# A nanobody against a DUF4148 domain-containing protein

The nanobody covers a helical surface on a DUF4148 domain-containing protein from Oxalobacteraceae. Acidic and basic side chains lie close together there, among glutamines and a few hydrophobic residues. All structures and binding effects here are computed, and none has been measured.

Target sequence: MFTMSRKLASIAILTGLAALSIQSSYARDTDFAKDHPRRAEVIQREKHQKATNAKDAKNGSLTQAQAHQLNKEDNSIRREERADAAAGGGRITKSEQKQLNQQENAVNAQRSADIQSNKAGIATGK

Starting nanobody: QVQLVESGGGLVQAGGSLRLACIASGRTDDIFVMAWFRQAPGKEREFVAAIRLLGGETYYGESVKGRFTISRDNAKNTVYLQMNRLKPEDTAVYFCAASDYATTKTYLPSRYAFWGQGTQVTVSS

The predicted pose of the binder on its target:
């Protein structure tokens, strides 16, 4: 007398839209680096440089003032990356990535020059 | 706060040369790009040239490429625009501009937070 209610409940539960909708939406939004590889590369590189600047200040290879200035340069590059992405609908171009990377290279070159200058000062003082 | 002061404008005959200077003062450690723009009467501002202060990369507007050179004096917070083979079409007010971040879009006026008052360049035939 009552097998019909079990049939209807079973069919409706097994075809639920939530599972398809959740997986489809989740797959598209879960990995910024997969969706934005150029942005992720620039951002991760900036973060690594700031961590390196802080480490070199702690170990005395850089002065605090030198590390502060290098961090200002990296923060400025991050600000530009955000502005480029905002103008590009959340994406940056290959040319923009190249230019941002060139600026990050210039920060690394300045960090190295500062470390070498400090070493030369110590050696001269002896 | 950053102040920019241009100098070196004037009247010159076509084919001649001028050198503009822009001196930055105030919080100049917050400047990352300096540029020249120009504006003729009744026209939009036009990008002329830009220089990145870290690394020294330069950029030029298409109409001035090969004739104008942007450079800087690291010791004096000064940027120069050497203008050679001037044409009547180069007649404009030239503005110095500075950006407080490392813009990749050096040709966009909206990327520049600080502006000078401008200097008149007039090229007569």
């Amino acid at each position: 007398m009552f097998t019909m209610s079990r049939k209807l409940a079973s069919i409706a539960i097994l075809t639920g839209l939530a599972a398809l909708s959740i997986q489809s939406s989740y797959a598209r939004d879960t990995d910024f680096a997969k969706d934005h590889p150029r942005r992720a590369e620039v951002i991760q590189r900036e973060k690594h440089q700031k961590a390196t600047n802080a480490k070199d200040a702690k170990n005395g290879s850089l002065t605090q003032a030198q590390a502060h200035q290098l961090n200002k340069e990296d923060n400025s590059i991050r600000r530009e990356e955000r502005a480029d992405a905002a103008a590009g609908g959340g994406r940056i171009t290959k040319s923009e990535q190249k230019q941002l990377n060139q600026q990050e290279n210039a920060v690394n070159a300045q960090r190295s020059a500062d470390i070498q200058s400090n070493k030369a000062g110590i050696a001269t003082g002896k | 706060q950053v102040q920019l002061v241009e100098s070196g404008g004037g009247l010159v005959q076509a084919g001649g040369s001028l050198r503009l200077a822009c001196i930055a003062s105030g919080r100049t450690d917050d400047i990352f790009v300096m540029a020249w723009f120009r504006q003729a009467p009744g026209k939009e501002r036009e990008f002329v040239a830009a220089i990145r202060l870290l690394g020294g990369e330069t950029y030029y507007g298409e109409s001035v490429k090969g004739r104008f050179t942007i450079s800087r004096d690291n010791a004096k917070n000064t940027v120069y625009l050497q203008m050679n083979r001037l044409k009547p079409e180069d007649t404009a007010v030239y503005f110095c501009a500075a950006s407080d971040y490392a813009t990749t879009k050096t040709y966009l006026p909206s990327r520049y937070a600080f502006w000078g008052q401008g200097t008149q360049v007039t090229v007569s035939s």

Numbering is sequential along each chain and follows no antibody scheme. The covered surface spans target residues Gln69 to Ala87 and Glu96 to Gln110. Each trial makes one substitution in the parent, the best binder design up to that point.

## The edges of the interface

In CDR3, binder Lys105 packs against target Glu96 and forms a salt bridge with it. Does K105I make the nanobody a weaker binder?

Result: Yes, it is predicted to be weaker, and the parent stays. The variant has no reliable pose, so its contacts are unknown. Isoleucine cannot pair with a carboxylate, which suggests that the charge matters.

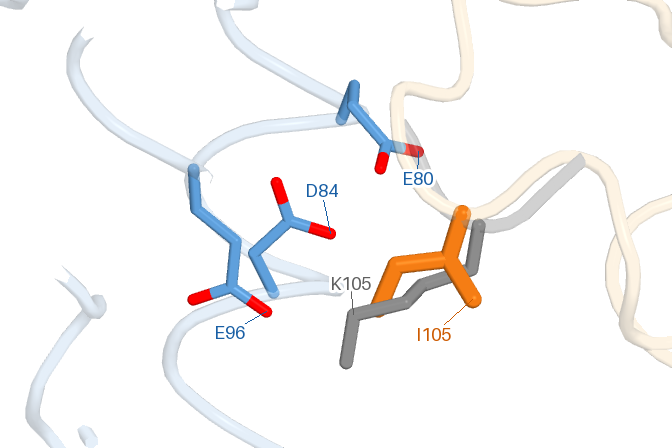
K105I is shown near target Glu80, Asp84 and Glu96, with the old side chain gray, the new one orange and target residues blue. Throughout, dashed lines are the polar contacts of just the one model drawn; only those that persist from model to model count as bonds in the text.

Binder Leu54, in CDR2, rests on target Glu73, Ala106, Val107 and Gln110. Is binding enhanced by L54R?

Result: No, predicted binding is essentially unaltered, and leucine is retained. Arginine adds a salt bridge to Glu73 and a hydrogen bond to Gln110 but leaves Ala106 and Val107, and some contacts elsewhere disappear. The polar gains probably just offset these losses.

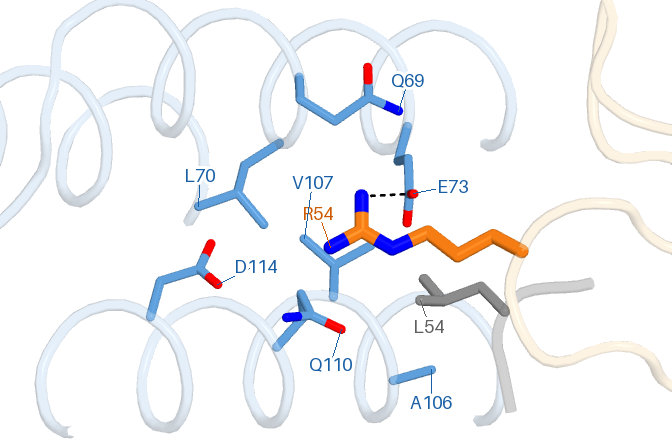
L54R is shown with target Glu73, Ala106, Val107 and Gln110.

## The centre, around target Ser76 and Gln103

Binder Ala102, in CDR3, touches target Ser76 and hydrogen-bonds to it through the backbone. Does A102G compromise recognition of the target?

Result: No, modelled recognition improves, and A102G enters the parent. The backbone bond survives, although binder Thr104 loses some packing and binder Arg111 loses its salt bridge to target Glu80. The contacts alone do not explain the gain; glycine may let the loop fit more comfortably against the helix.

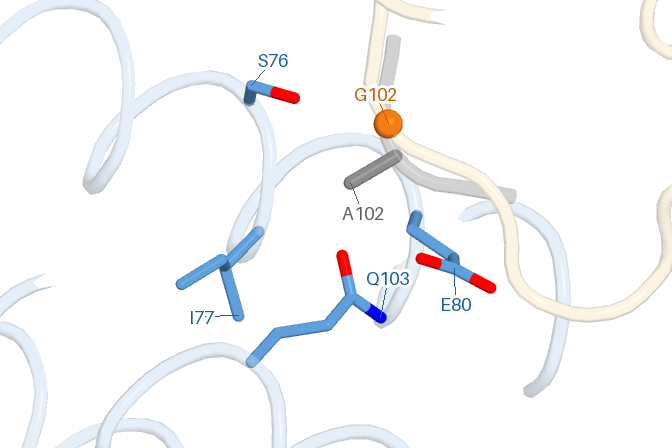
A102G is shown with target Ser76, Ile77, Glu80 and Gln103.

Binder Thr104 hydrogen-bonds to target Glu80 through both backbone and side chain, and touches target Gln99. How does T104M compare with the parent in affinity?

Result: It closely matches the parent in the prediction and is not adopted. Methionine keeps the backbone bond and packs on target Glu80 and Gln103, while binder Arg111 regains Glu80. These contacts may compensate for the missing hydroxyl.

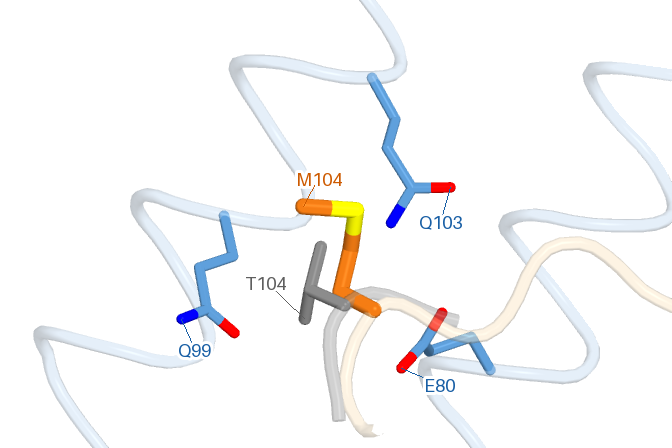
T104M is shown with target Glu80, Gln99 and Gln103.

Binder Phe32, in CDR1, lies against target Lys72, Glu73 and Ser76. Does F32N make the nanobody a weaker binder?

Result: Yes, it is predicted to be much weaker, so Phe32 stays. No trustworthy pose emerges. Lysine and glutamate have nonpolar stems, and a small amide probably cannot cover them as a phenyl ring does.

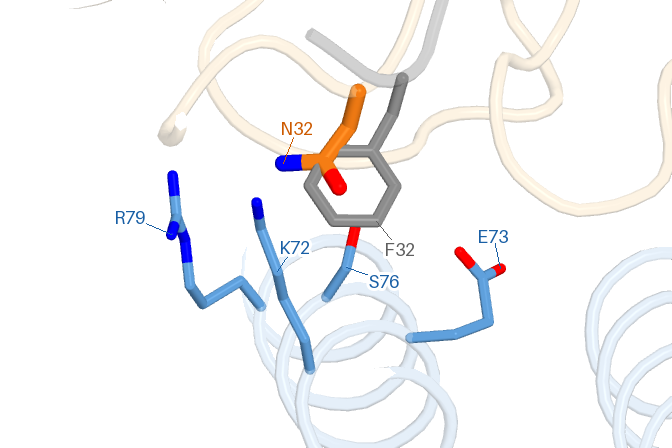
F32N is shown with target Lys72, Glu73, Ser76 and Arg79.

Binder Gly102 meets target Ser76 only through a backbone hydrogen bond. Is binding enhanced by G102T?

Result: No, computed binding is diminished, and glycine remains. Threonine keeps the bond, packs on target Ser76, Ile77 and Gln103, and hydrogen-bonds to Gln103. Despite these additions, its branched side chain may crowd the site or restrict the backbone.

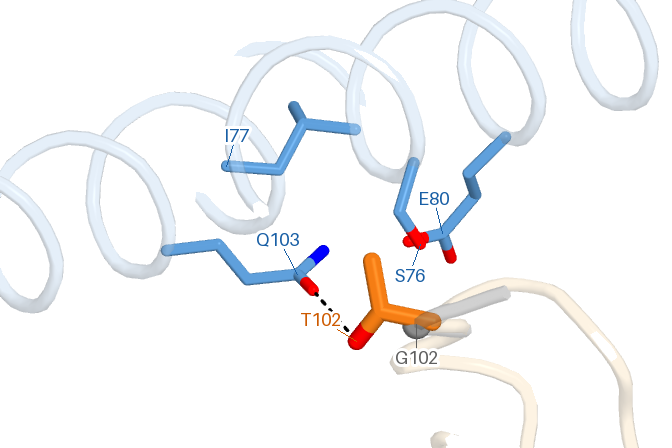
G102T is shown with target Ser76, Ile77, Glu80 and Gln103.

The ring of binder Phe32 covers target Lys72, Glu73 and Ser76. Does F32H compromise recognition?

Result: Yes, predicted recognition is compromised, and the parent is unchanged. The pose is too uncertain to assign contacts. Histidine costs less than asparagine, which would fit a preference for a ring, ideally a larger, nonpolar one.

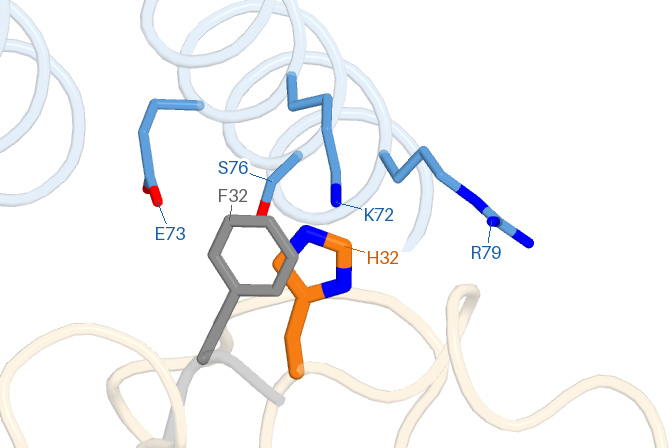
F32H is shown with target Lys72, Glu73, Ser76 and Arg79.

Binder Arg52, in CDR2, packs on target Gln103 and hydrogen-bonds to it. How does R52L compare with the parent in affinity?

Result: Its predicted affinity falls far short, and arginine is kept. The variant cannot be placed with confidence. Leucine lacks the reach, hydrogen-bond donors and positive charge that plausibly suit this polar, acidic neighbourhood.

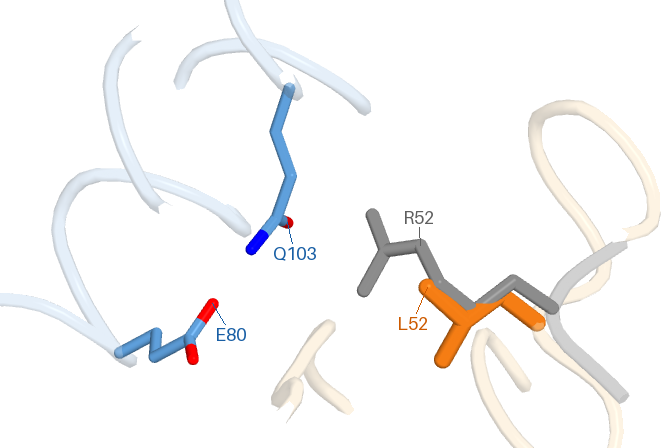
R52L is shown with target Glu80 and Gln103.

Binder Gly102 holds target Ser76 through its backbone. Does G102H make the nanobody a weaker binder?

Result: Yes, weaker binding is predicted, so the substitution is dropped. There is no dependable pose to inspect, but the outcome agrees with the idea that this position has little room for a side chain.

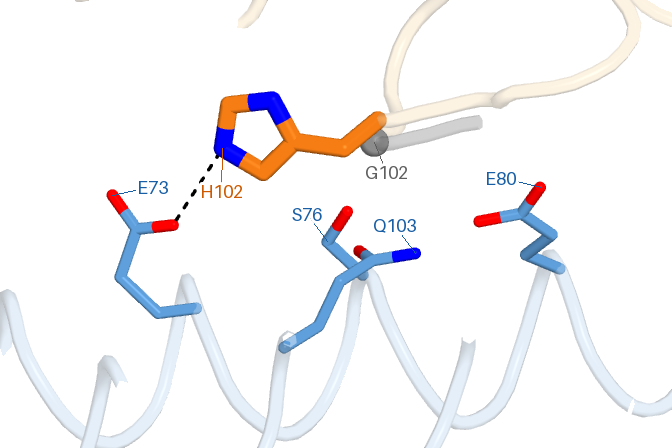
G102H is shown with target Glu73, Ser76, Glu80 and Gln103.

## CDR3 along the helix bearing target Glu80

Binder Thr106 makes no lasting contact with the target. Is binding enhanced by T106P?

Result: Yes, predicted binding is enhanced, and the parent now carries Pro106. Proline also stays off the target, but nearby binder Thr104 gains packing on target Glu80 and Asp84 and a hydrogen bond to Asp84. By restricting the backbone, proline may hold the loop in a shape that presents Thr104 well.

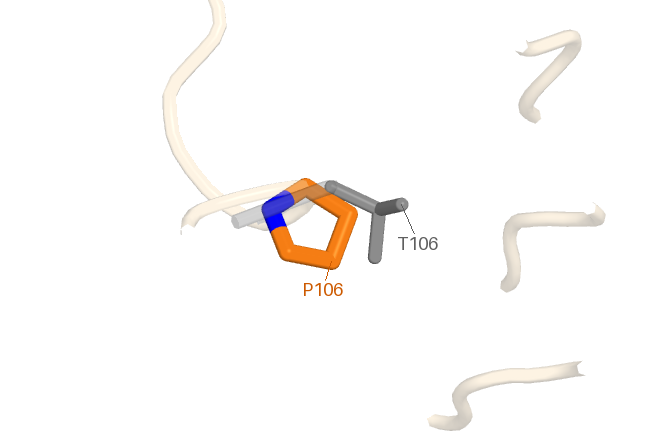
T106P is shown with no target residue close enough to be drawn.

Binder Tyr101 packs against target Arg79 and Glu80. Does Y101A compromise recognition?

Result: No, recognition is predicted to improve, and Y101A is carried forward. Alanine still touches both residues. Binder Gly102 now bonds backbone to backbone with target Ser76, and binder Thr104 and Arg111 gain polar contacts with Glu80, while binder Arg52 and Asp100 lose salt bridges to Glu80 and Arg79, respectively. Removing the rigid ring may let the loop settle better.

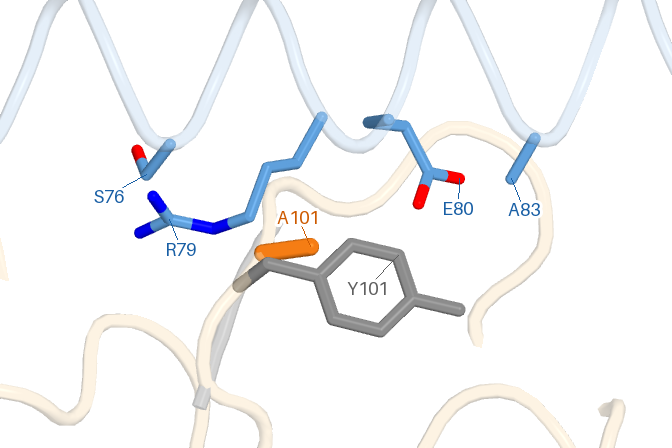
Y101A is shown with target Ser76, Arg79, Glu80 and Ala83.

The main chain of binder Gly102 is now hydrogen-bonded to that of target Ser76. How does G102L compare with the parent in affinity?

Result: It falls far below the parent in computed affinity, and glycine stays. Leucine touches target Glu73, Ser76, Ile77 and Gln103 and retains a bond to Ser76, though no longer between main chains. Binder Asp29 loses target Lys72, and binder Asp100 and Ala101 also lose contacts. The added bulk probably disturbs the surrounding fit.

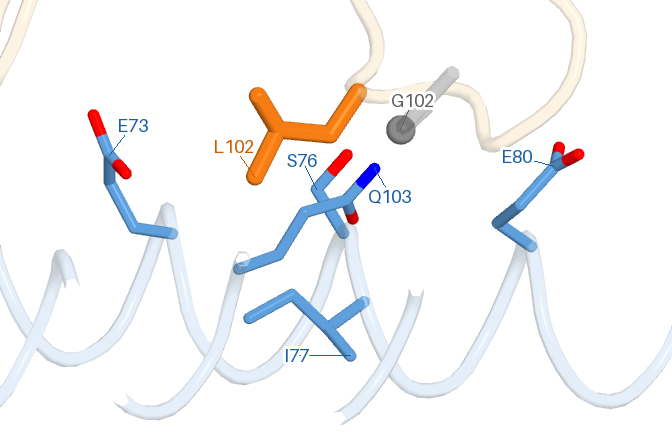
G102L is shown with target Glu73, Ser76, Ile77, Glu80 and Gln103.

Binder Ala101 sits against target Arg79 and Glu80. Does A101K make the nanobody a weaker binder?

Result: No, it is predicted to be a stronger one, and Lys101 joins the parent. Lysine extends the packing to target Ala83 without forming a salt bridge itself. Binder Asp100 recovers its bridge to Arg79, and the backbone of binder Lys105 bonds to Glu80. A slender, flexible chain may follow this helix better than tyrosine while covering more than alanine.

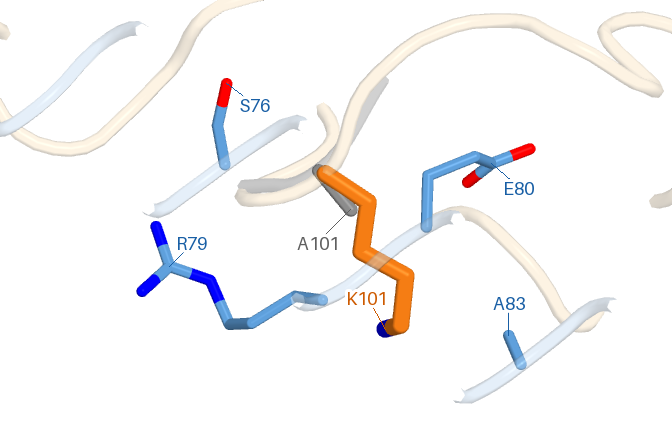
A101K is shown with target Ser76, Arg79, Glu80 and Ala83.

Binder Thr104 now hydrogen-bonds to target Glu80 and Asp84 and packs on these as well as target Gln99 and Leu100. Is binding enhanced by T104N?

Result: No, modelled binding is diminished, and threonine is retained. Asparagine keeps the packing and adds hydrogen bonds to target Glu96, Gln99 and Gln103, but loses the side-chain bond to Glu80. The contacts give no clear explanation. Since methionine was tolerated in an earlier parent, some nonpolar character may matter here.

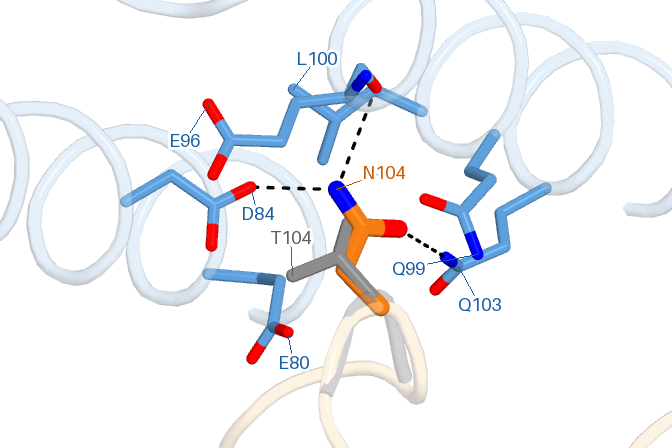
T104N is shown with target Glu80, Asp84, Glu96, Gln99, Leu100 and Gln103.

## Charge pairs at the ends of CDR3

Binder Asp100 engages target Arg79 through a salt bridge and a backbone hydrogen bond. Does D100Q compromise recognition?

Result: Yes, predicted recognition is severely compromised, so aspartate remains. Glutamine finds no stable contact, the nanobody shifts, and binder Lys101 loses its packing on target Arg79, Glu80 and Ala83. The charge pair likely helps position this stretch of the loop.

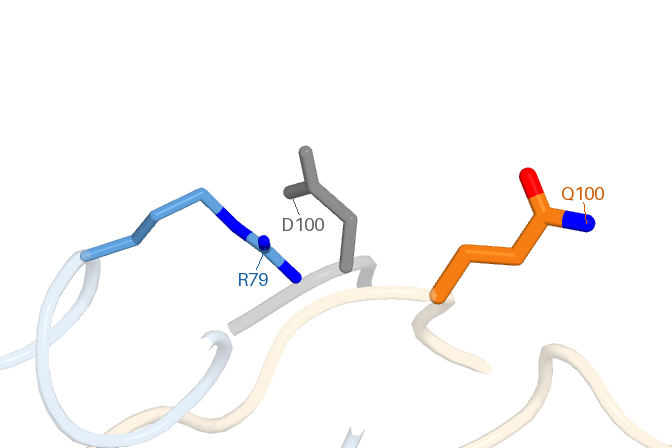
D100Q is shown with target Arg79.

Binder Arg111 forms salt bridges with target Glu80 and Asp84 and touches target Ala83. How does R111N compare with the parent in affinity?

Result: It falls short in the prediction and is set aside. Asparagine has no persistent contact, and the binder moves. Binder Arg52 picks up Glu80, but binder Asp100 and Lys101 lose target Arg79. A short, neutral side chain probably cannot anchor the loop to this acidic patch.

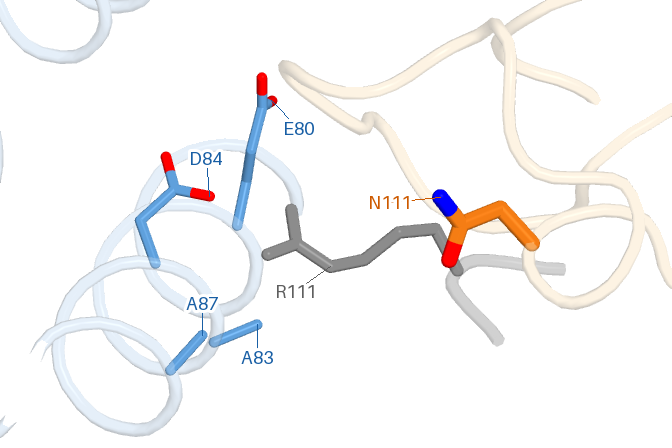
R111N is shown with target Glu80, Ala83, Asp84 and Ala87.

## What this target wants from a binder

The best design combines Y101K (reached through alanine), A102G and T106P. It is predicted to bind far better than the starting nanobody, with a confidently modelled interface.

Final nanobody: QVQLVESGGGLVQAGGSLRLACIASGRTDDIFVMAWFRQAPGKEREFVAAIRLLGGETYYGESVKGRFTISRDNAKNTVYLQMNRLKPEDTAVYFCAASDKGTTKPYLPSRYAFWGQGTQVTVSS

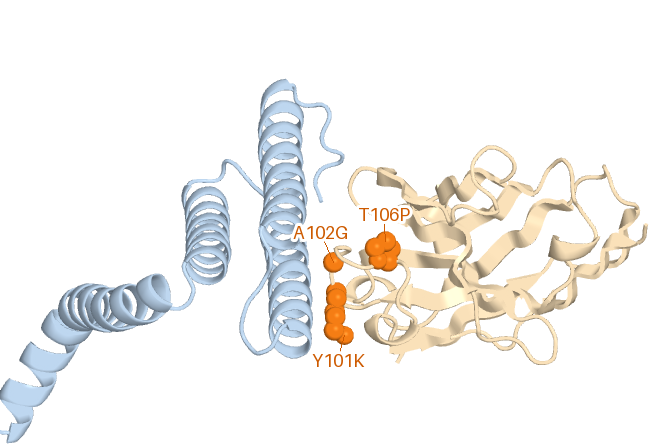
The final complex is shown with the target pale blue, the binder pale orange and the side chains that differ from the start as orange spheres.

The predictions favor complementary charges along CDR3: binder Asp100 against target Arg79, Lys105 against Glu96, and Arg111 against Glu80 and Asp84. They also favor the nonpolar ring of binder Phe32 over target Lys72, Glu73 and Ser76, and the long, charged binder Arg52 beside target Glu73 and Gln103. Binder Asp29 and Asp30 pair with target Lys72, though neither is tested by substitution.

Within CDR3, the predictions favor flexible lysine at 101, glycine at 102, threonine at 104 and proline at 106, which seems to act through loop shape. There is some latitude: arginine at 54 and methionine at 104 each roughly match their parent.

The changes to avoid, on these predictions, are neutralizing the tested charge pairs, putting leucine at 52, making position 32 smaller and more polar, placing asparagine at 104, and adding any bulk at 102, even when it brings new contacts.